# Fitting an antibody to a ribosomal protein acetyltransferase

The surface this antibody covers is a patch of strands and loops, with a helix at one edge, where exposed hydrophobic side chains lie among acidic and basic ones. It belongs to a Synechococcales [ribosomal protein bS18]-alanine N-acetyltransferase, and the binder is an antibody Fv.

Target sequence: MVTGPAPLSLSDLAACLQLDQQALGGLWTESQWRTELQEASRPGVGLWQGEALVAMACGWLILDELHITVVAVDPQWRRLGLGQQVLAALLAEARGRAASRATLEVATGNGAARGLYARFGFRDAGIRRGYYRSGEDALIQWLDLRT

Starting design: VH: EVQLQESGPSLVKPSQTLSLTCSVTGDSIKKGAWSWIRKFPGNKLEYMGYISNDGYTQYHPSLKSRISITRDTSKNQYYLQLNSVTTEDTATYYCARSYLDYWGQGTSVTVSS VL: DIVLTQSPATLSVTPGDSVSLSCRASQSVIWRLHWYQQKSHESPRLLIKYTDERASGIPSRFSGSGSGTDFTLSINSVETEDFGMYFCQQISSQTLTFGGGTKLEIK

Predicted starting complex, target first:
């Protein structure tokens, strides 16, 4: 039974590292995750199956904007709507803090993620060439949160 | 129309505390983020910090030990307090909204003995 | 802190010239860079947000470009009201910083 969404905290450090490795190939180090989980301006939410973190979404609140940094779903738990659930919870947290907009970057070839973001109403704002280490371009998207 | 106006002393002695007020009309300071910026002689800008809708503050690290930004939502005002000023704090001080799309007129503050 | 270095420090031009102002970041700010204008005796004015989006009411002769660490503000056919200071600003980190400015002055 999947539980949450619930806020991530420093006690979730090991779980975040594990999911990061499994879903993203190790985006951040332990030190970087410790910072993410301690900073009040860096909200994160998770979904749990028992003791395992199976989905998470994280962002940075800068001024009145949410800058989404992570949306990750355990590969064994994909296509069950968990990405949508964690993203909805993160956006709700940002709205509760009166953020006016959210933004993200997504690889132009990541159809699954782009489909998810389209369902939330994220709109294209431009392409940043060679943004990723692989040389792949990033699509920049915005969502107005004040509606 | 959103309008911001700074007020406070134009002259402060070294070692004293600089206190400034930003009065906001046309928008509520309960929403978004509200900033203090200063411009030094020589036309250099420094982003000093902001206060957000939940009262969360973020400060430039060089000022962290002596800066405070607060607010009074009932008056729709927010405030800058800068402790232990020196002549190097002489500047024009601005308040501004979120994306710095609306700025106050600025207030010139001289720190001099 | 992310340091923004603007060049040149001063740019002297004749009205009608086209110019480019440079802003370089000490580390990537991705696309999260803004440009401001400050004329004499006025408050700063937002010109360009997020690298290349003109703010409301900004004439089309102003444009922005760049990515990562290198950014440019271009002014096509400078007008007499364009003289003043120009600043870049990054919002890619929680410590927001400005560049040192470029003064655009009449030749």
């Amino acid at each position: 039974m999947v539980t949450g969404p619930a806020p991530l905290s420093l006690s979730d450090l090991a779980a975040c590292l594990q999911l990061d490795q499994q879903a993203l190939g190790g985006l951040w180090t332990e030190s970087q995750w410790r910072t993410e989980l301690q900073e009040a301006s860096r909200p994160g939410v998770g979904l749990w199956q028992g003791e395992a973190l199976v989905a998470m979404a994280c962002g940075w609140l800068i001024l009145d904007e949410l800058h989404i940094t992570v949306v990750a779903v355990d590969p064994q738990w994909r296509r069950l709507g968990l990405g949508q659930q964690v993203l909805a919870a993160l956006l709700a947290e940002a709205r509760g803090r009166a953020a006016s907009r959210a933004t993200l970057e997504v690889a132009t070839g990541n159809g699954a993620a782009r489909g998810l973001y389209a369902r939330f109403g994220f709109r294209d704002a431009g392409i940043r060439r060679g943004y990723y280490r692989s040389g792949e371009d990033a699509l920049i998207q915005w969502l107005d949160l004040r509606t | 129309e959103v309008q911001l106006q700074e007020s406070g002393p134009s002259l402060v002695k070294p070692s004293q505390t600089l206190s400034l007020t930003c009065s906001v009309t046309g928008d509520s300071i309960k929403k978004g983020a509200w900033s203090w910026i200063r411009k030094f002689p020589g036309n250099k800008l420094e982003y000093m910090g902001y206060i957000s809708n939940d009262g969360y503050t973020q400060y430039h690290p060089s000022l962290k030990s002596r800066i405070s930004i607060t607010r009074d939502t009932s008056k729709n005002q927010y405030y800058l307090q800068l402790n232990s000023v020196t002549t190097e704090d002489t500047a024009t001080y601005y308040c501004a909204r979120s994306y710095l799309d609306y700025w106050g007129q600025g207030t010139s503050v001289t720190v001099s003995s | 802190d992310i340091v923004l270095t603007q060049s040149p420090a001063t740019l002297s031009v004749t009205p009608g010239d086209s110019v480019s102002l440079s802003c370089r970041a000490s580390q990537s700010v991705i696309w999260r860079l803004h440009w401001y204008q400050q004329k004499s005796h006025e408050s700063p004015r937002l010109l360009i947000k997020y690298t290349d989006e003109r703010a409301s009411g900004i004439p089309s002769r102003f444009s922005g470009s760049g990515s990562g660490t290198d950014f440019t503000l271009s002014i096509n056919s400078v007008e007499t009201e364009d003289f003043g200071m120009y600043f870049c600003q990054q919002i890619s980190s929680q410590t927001l910083t400005f560049g040192g400015g470029t003064k655009l002055e009449i030749k």

Every structure and binding outcome here is computed, not measured. Residues are numbered sequentially along each chain, not by an antibody scheme. Each mutant is built on and compared with the working design, the best so far.

## 1. Heavy-chain Ser98 to Lys and Tyr99 to Phe

Do these mutations affect predicted binding at all? Ser98 grazes the target's Leu63 and Asp64, while Tyr99 lies against its Asp64 and Glu65 and hydrogen-bonds to Glu65 and Arg101.

Prediction: Yes, they weaken it greatly.

No reliable pose emerges. Phe lacks the hydroxyl for those bonds and Lys adds bulk, but either could be responsible.

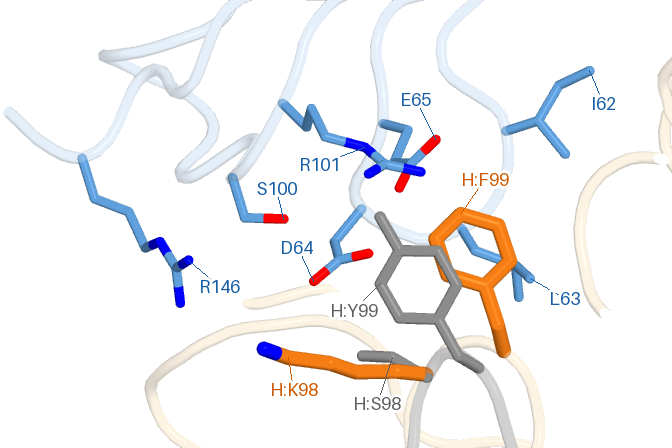
Heavy-chain Tyr99 to Phe and Ser98 to Lys near target Asp64, Glu65 and Arg101, with old side chains gray, new ones orange and target residues blue. In every panel, a dashed line is a polar contact in that particular model; some don't hold up in repeat predictions, and the text doesn't count them.

## 2. Light-chain Trp31 to Val and Ser93 to Met

Does this pair compromise modelled binding? Trp31 covers the target's Thr103, Arg128, Ile140 and Trp142 and hydrogen-bonds to Glu105. Ser93 brushes target Ile62.

Prediction: Yes, severely.

The antibody cannot be placed with confidence. Val may cover too little surface, or Met may fit poorly.

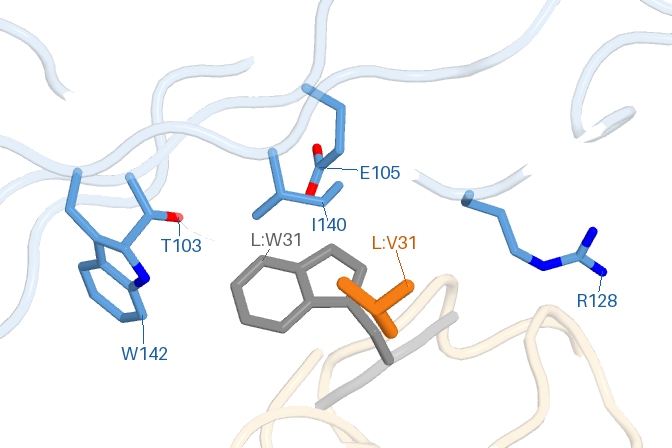
Light-chain Trp31 to Val, with target Thr103, Glu105, Ile140 and Trp142.

## 3. Heavy-chain Asn53 to Gly, light-chain Trp31 to Ile and Arg32 to Lys

Is this mutant predicted to bind more tightly than the working design? Asn53 hydrogen-bonds to the target's Arg97 backbone and touches Ala98. Beside the broad Trp31 ring, Arg32 hydrogen-bonds to target His67 and forms a salt bridge with Glu105.

Prediction: No, about as tightly, so the starting design stays.

Lys preserves Arg's interactions, Ile retains target Ile140, and Gly loses the backbone bond. The large ring appears dispensable.

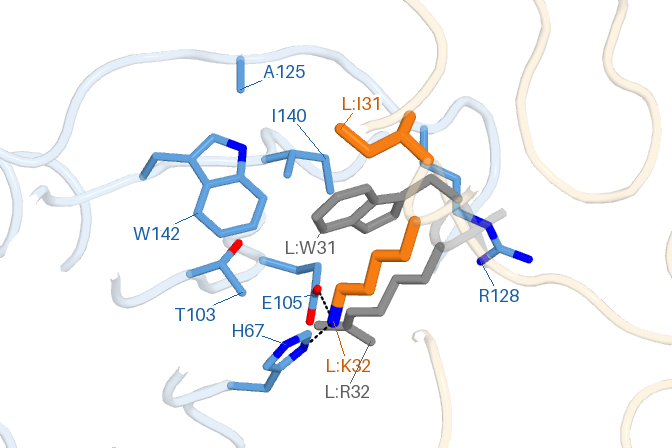
Light-chain Trp31 to Ile and Arg32 to Lys, with target His67, Glu105 and Ile140.

## 4. Heavy-chain Tyr50 to His and Tyr56 to Val

Is this version expected to be a better binder? Tyr50 rests on the target's Leu63, and Tyr56 on its Ser41.

Prediction: No, it is a far poorer one.

The modelled pose is uncertain. Both side chains shrink, which may leave this part of the interface loosely filled.

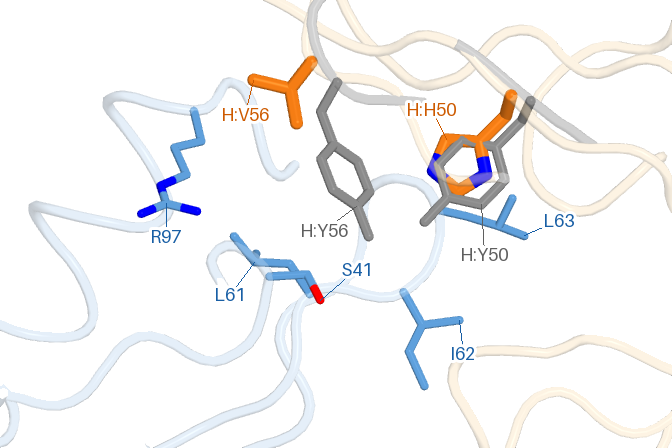
Heavy-chain Tyr50 to His and Tyr56 to Val, with target Ser41 and Leu63.

## 5. Heavy-chain Tyr99 to Asp and light-chain Arg32 to His

Do these mutations improve computed affinity? Tyr99 sits against the target's Asp64 and Glu65, and Arg32 engages its His67 and Glu105.

Prediction: No, it drops sharply.

There is no dependable pose to inspect. Adding an acid and removing a firm positive charge both seem ill-suited to an acidic patch.

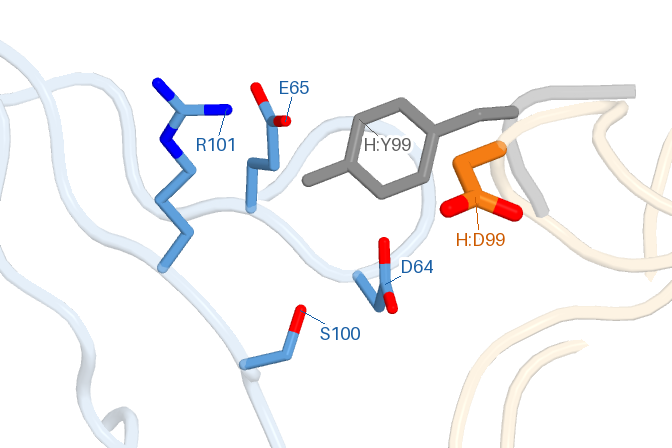
Heavy-chain Tyr99 to Asp, with target Asp64, Glu65 and Arg101.

## 6. Heavy-chain Ala33 to Val and Tyr99 to Glu

Is the antibody predicted to bind better with this pair? Ala33 touches the target's Leu63, and Tyr99 hydrogen-bonds to its Glu65 and Arg101.

Prediction: No, worse.

Val reaches both Leu63 and Asp64 of the target. Glu loses the tyrosine's bonds and brings its negative charge close to Asp64, so repulsion is a plausible cause.

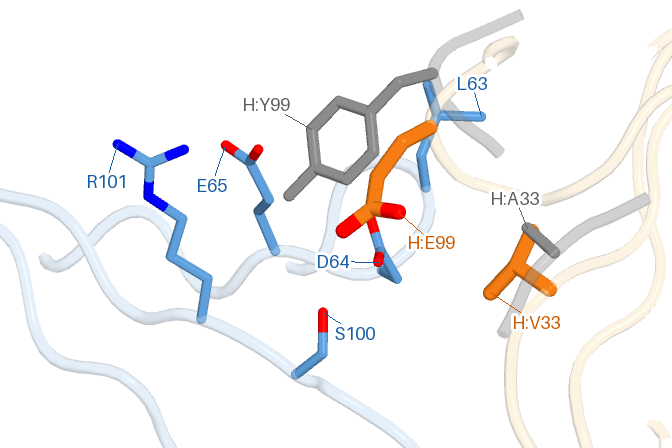
Heavy-chain Tyr99 to Glu and Ala33 to Val, with target Leu63 and Asp64.

## 7. Heavy-chain Ala33 to Val and Tyr99 to Ser, light-chain Ile91 to Gln

Does this trio change modelled binding? Ala33 meets the target's Leu63, Tyr99 spans its Asp64, Glu65 and Arg101, and Ile91 only skims its Ile62, Glu65 and His67.

Prediction: Yes, it strengthens it, and this becomes the working design.

Gln hydrogen-bonds to the target's Ile62 backbone and Asp64 and lies against Leu63, which Val also contacts. Ser hardly reaches Asp64, while light-chain Arg32 gains a salt bridge to target Glu65. The new polar contacts may more than repay the lost tyrosine, though no mutation is tested alone.

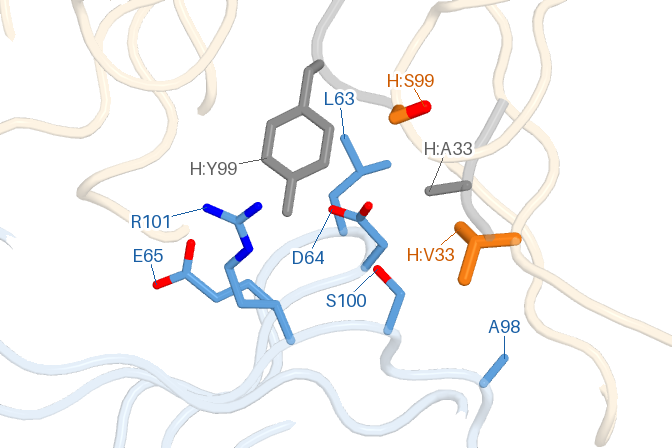
Heavy-chain Tyr99 to Ser and Ala33 to Val, with target Leu63, Asp64 and Glu65.

## 8. Light-chain Trp31 to Ile and Arg32 to Lys

Is predicted binding compromised by this pair? Trp31 now touches the target's Thr103, Ala125 and Ile140. Arg32 forms salt bridges with its Glu65 and Glu105, hydrogen-bonds to Thr103 and touches His67.

Prediction: No, it is strengthened, and both mutations carry forward.

Lys keeps the Glu65 bridge and hydrogen-bonds to target His67 and Thr103, while Ile just grazes Ala125. The contacts do not clearly explain the gain. Mutant 3 included this pair without benefit, so the accompanying residues seem to matter.

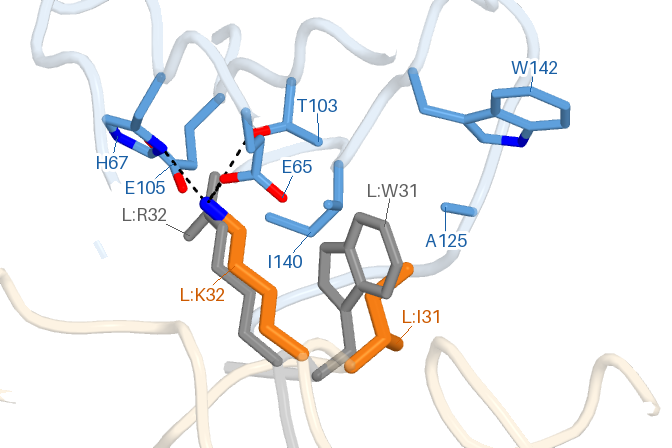
Light-chain Arg32 to Lys and Trp31 to Ile, with target Glu65, His67, Thr103 and Ala125.

## 9. Heavy-chain Asn53 to Gly, light-chain Ser93 to Asn and Leu96 to Val

Is this mutant expected to hold the target more tightly? Asn53 now hydrogen-bonds to the target's Gly96 backbone and touches Arg97 and Ala98. Ser93 brushes target Ile62, and Leu96 leans on Leu63.

Prediction: No, much less tightly.

No convincing pose is found. Gly53 was tolerated in mutant 3, so it cannot simply take the blame. The shorter Val may loosen the fit around Leu63.

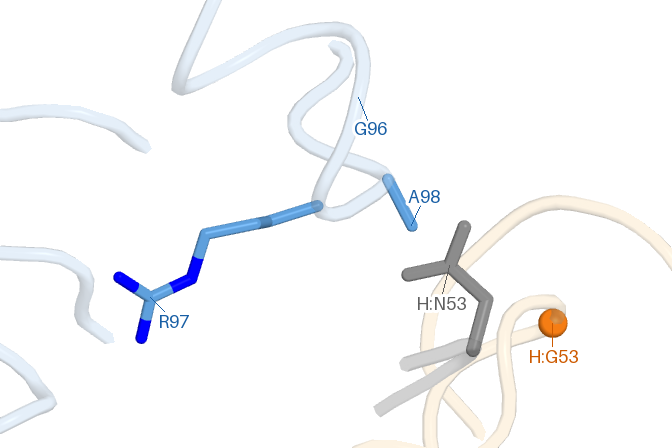
Heavy-chain Asn53 to Gly, with target Gly96, Arg97 and Ala98.

## 10. Heavy-chain Tyr50 to Gln, Asn53 to Thr and Gln58 to Ile

Are these changes predicted to make a better binder? Tyr50 now both covers the target's Leu63 and hydrogen-bonds to its backbone. Asn53 bonds to the target's Gly96 backbone, and Gln58 skims its Ser41.

Prediction: No, a much poorer one.

Ile settles against Ser41 and Thr against Arg97, but Gln hardly reaches Leu63. Both backbone bonds vanish, as does the bond from light-chain Gln91 to target Asp64, and these losses probably dominate.

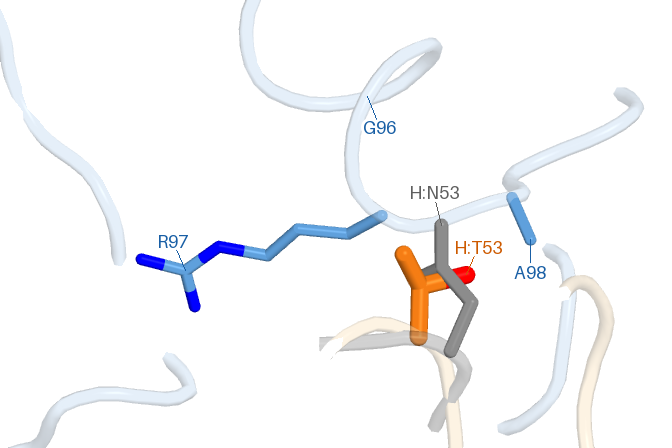
Heavy-chain Asn53 to Thr, with target Gly96, Arg97 and Ala98.

## 11. Heavy-chain Ser99 to Arg and light-chain Ser28 to Trp

Does computed affinity rise with this pair? Ser99 lightly touches the target's Leu63 and Asp64, and Ser28 its Arg128.

Prediction: No, it falls steeply.

Arg forms a salt bridge with target Asp64 and a hydrogen bond to Ser100, but approaches the positive Arg101. Trp meets target Arg128, which light-chain Ile30 stops contacting. Repulsion or displacement may cost more than the new contacts supply.

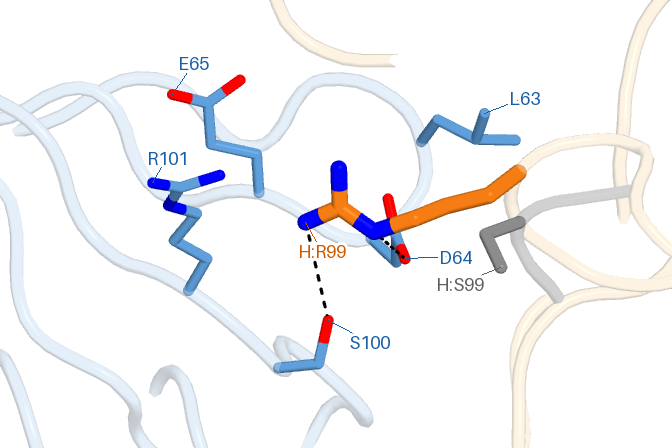
Heavy-chain Ser99 to Arg, with target Asp64, Ser100 and Arg101.

## 12. Heavy-chain Tyr50 to Ser, light-chain Ile30 to Phe and Tyr50 to Leu

Is the antibody expected to bind better after these mutations? Heavy-chain Tyr50 holds the target's Leu63, and Ile30 touches its Arg128 and Ile140. Light-chain Tyr50 lies against target Glu65 and Arg101, hydrogen-bonding to Glu65.

Prediction: No, far worse.

Ser scarcely contacts Leu63, Phe keeps only Ile140, and Leu only Arg101. Losing both tyrosines, with their rings and hydrogen bonds, is a likely cause.

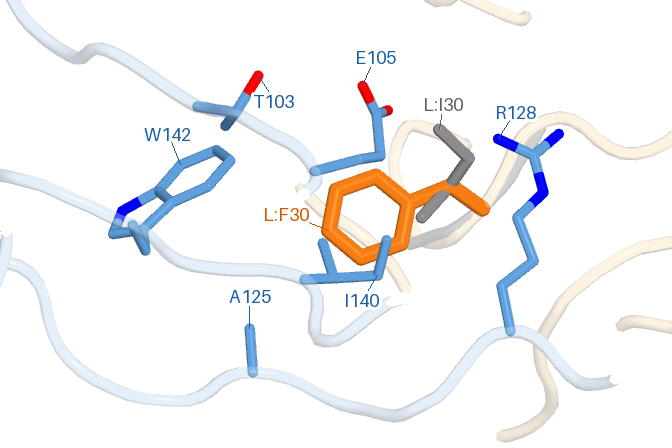
Light-chain Ile30 to Phe, with target Arg128 and Ile140.

## 13. Heavy-chain Asn53 to Asp and light-chain Tyr50 to Arg

Do these new charges do anything to modelled binding? Asn53 bonds to the target's Gly96 backbone, and Tyr50 to its Glu65, next to Arg101.

Prediction: Yes, they weaken it greatly.

The model settles on no trustworthy pose. Asp lacks Asn's hydrogen-bond donor, and the new Arg could be repelled by target Arg101.

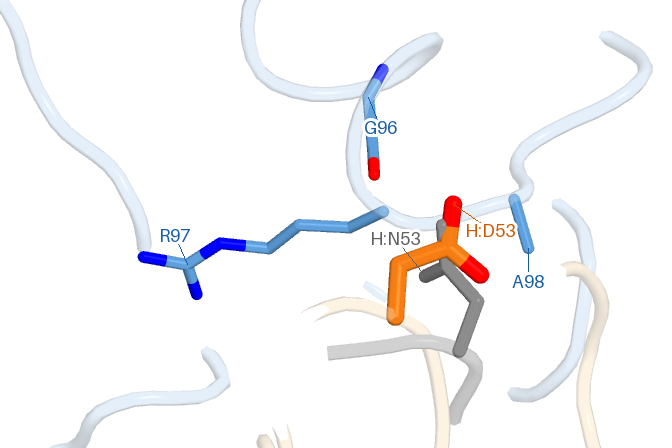
Heavy-chain Asn53 to Asp, with target Gly96, Arg97 and Ala98.

## 14. Light-chain Ser92 to Arg and Ser93 to Glu

Does predicted binding suffer with this pair? Both serines make only glancing contact with the target's Ile62.

Prediction: No, it strengthens, and both mutations are kept.

Arg brushes target Trp60 and Ile62, and Glu brushes Ile62. These faint contacts do not account for the improvement.

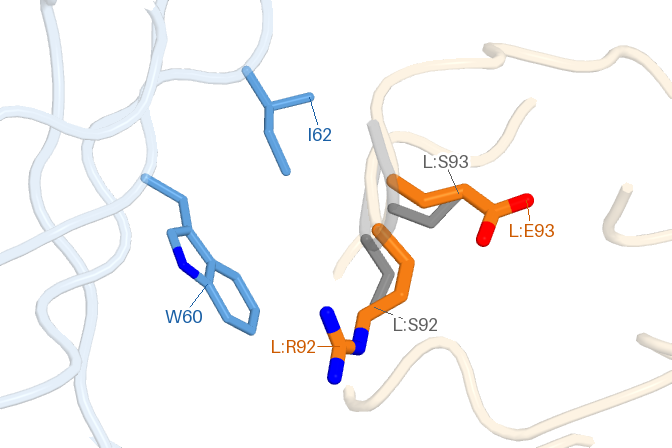
Light-chain Ser92 to Arg and Ser93 to Glu, with target Trp60 and Ile62.

## What this target wants

The best design is mutant 14, which inherits the mutations of mutants 7 and 8. It is predicted to bind far better than the start, with a confidently modelled interface.

Final design: VH: EVQLQESGPSLVKPSQTLSLTCSVTGDSIKKGVWSWIRKFPGNKLEYMGYISNDGYTQYHPSLKSRISITRDTSKNQYYLQLNSVTTEDTATYYCARSSLDYWGQGTSVTVSS VL: DIVLTQSPATLSVTPGDSVSLSCRASQSVIIKLHWYQQKSHESPRLLIKYTDERASGIPSRFSGSGSGTDFTLSINSVETEDFGMYFCQQQREQTLTFGGGTKLEIK

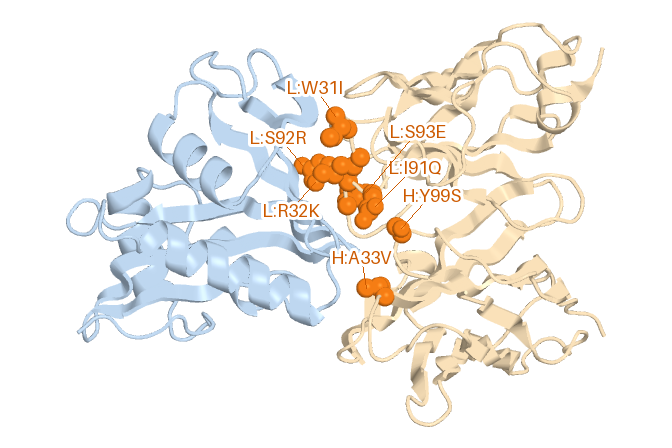
The final complex, with the target pale blue, the binder pale orange and side chains that differ from the start as orange spheres.

Mutations always came in groups, so single-position lessons are inferences. The predictions favor surrounding target Leu63 with heavy-chain Val33 and Tyr50 and light-chain Leu96, while light-chain Gln91 hydrogen-bonds to the target's Ile62 backbone and Asp64. They favor meeting target Glu65 with a positive charge, light-chain Lys32, and a hydroxyl, light-chain Tyr50.

At the edges, the favored design sets light-chain Ile30 and Ile31 against target Ile140. Heavy-chain Asn53 bonds to the target's Gly96 backbone, and heavy-chain Tyr56 and light-chain Gln94 meet its Ser41. Two acids, heavy-chain Asp54 and light-chain Glu53, pair with target Arg97 and Arg101 respectively.

The predictions argue against replacing either chain's Tyr50, and against either charge at heavy-chain position 99, which lies between target Asp64 and Arg101. There, alongside light-chain Gln91, they favor a small, neutral serine.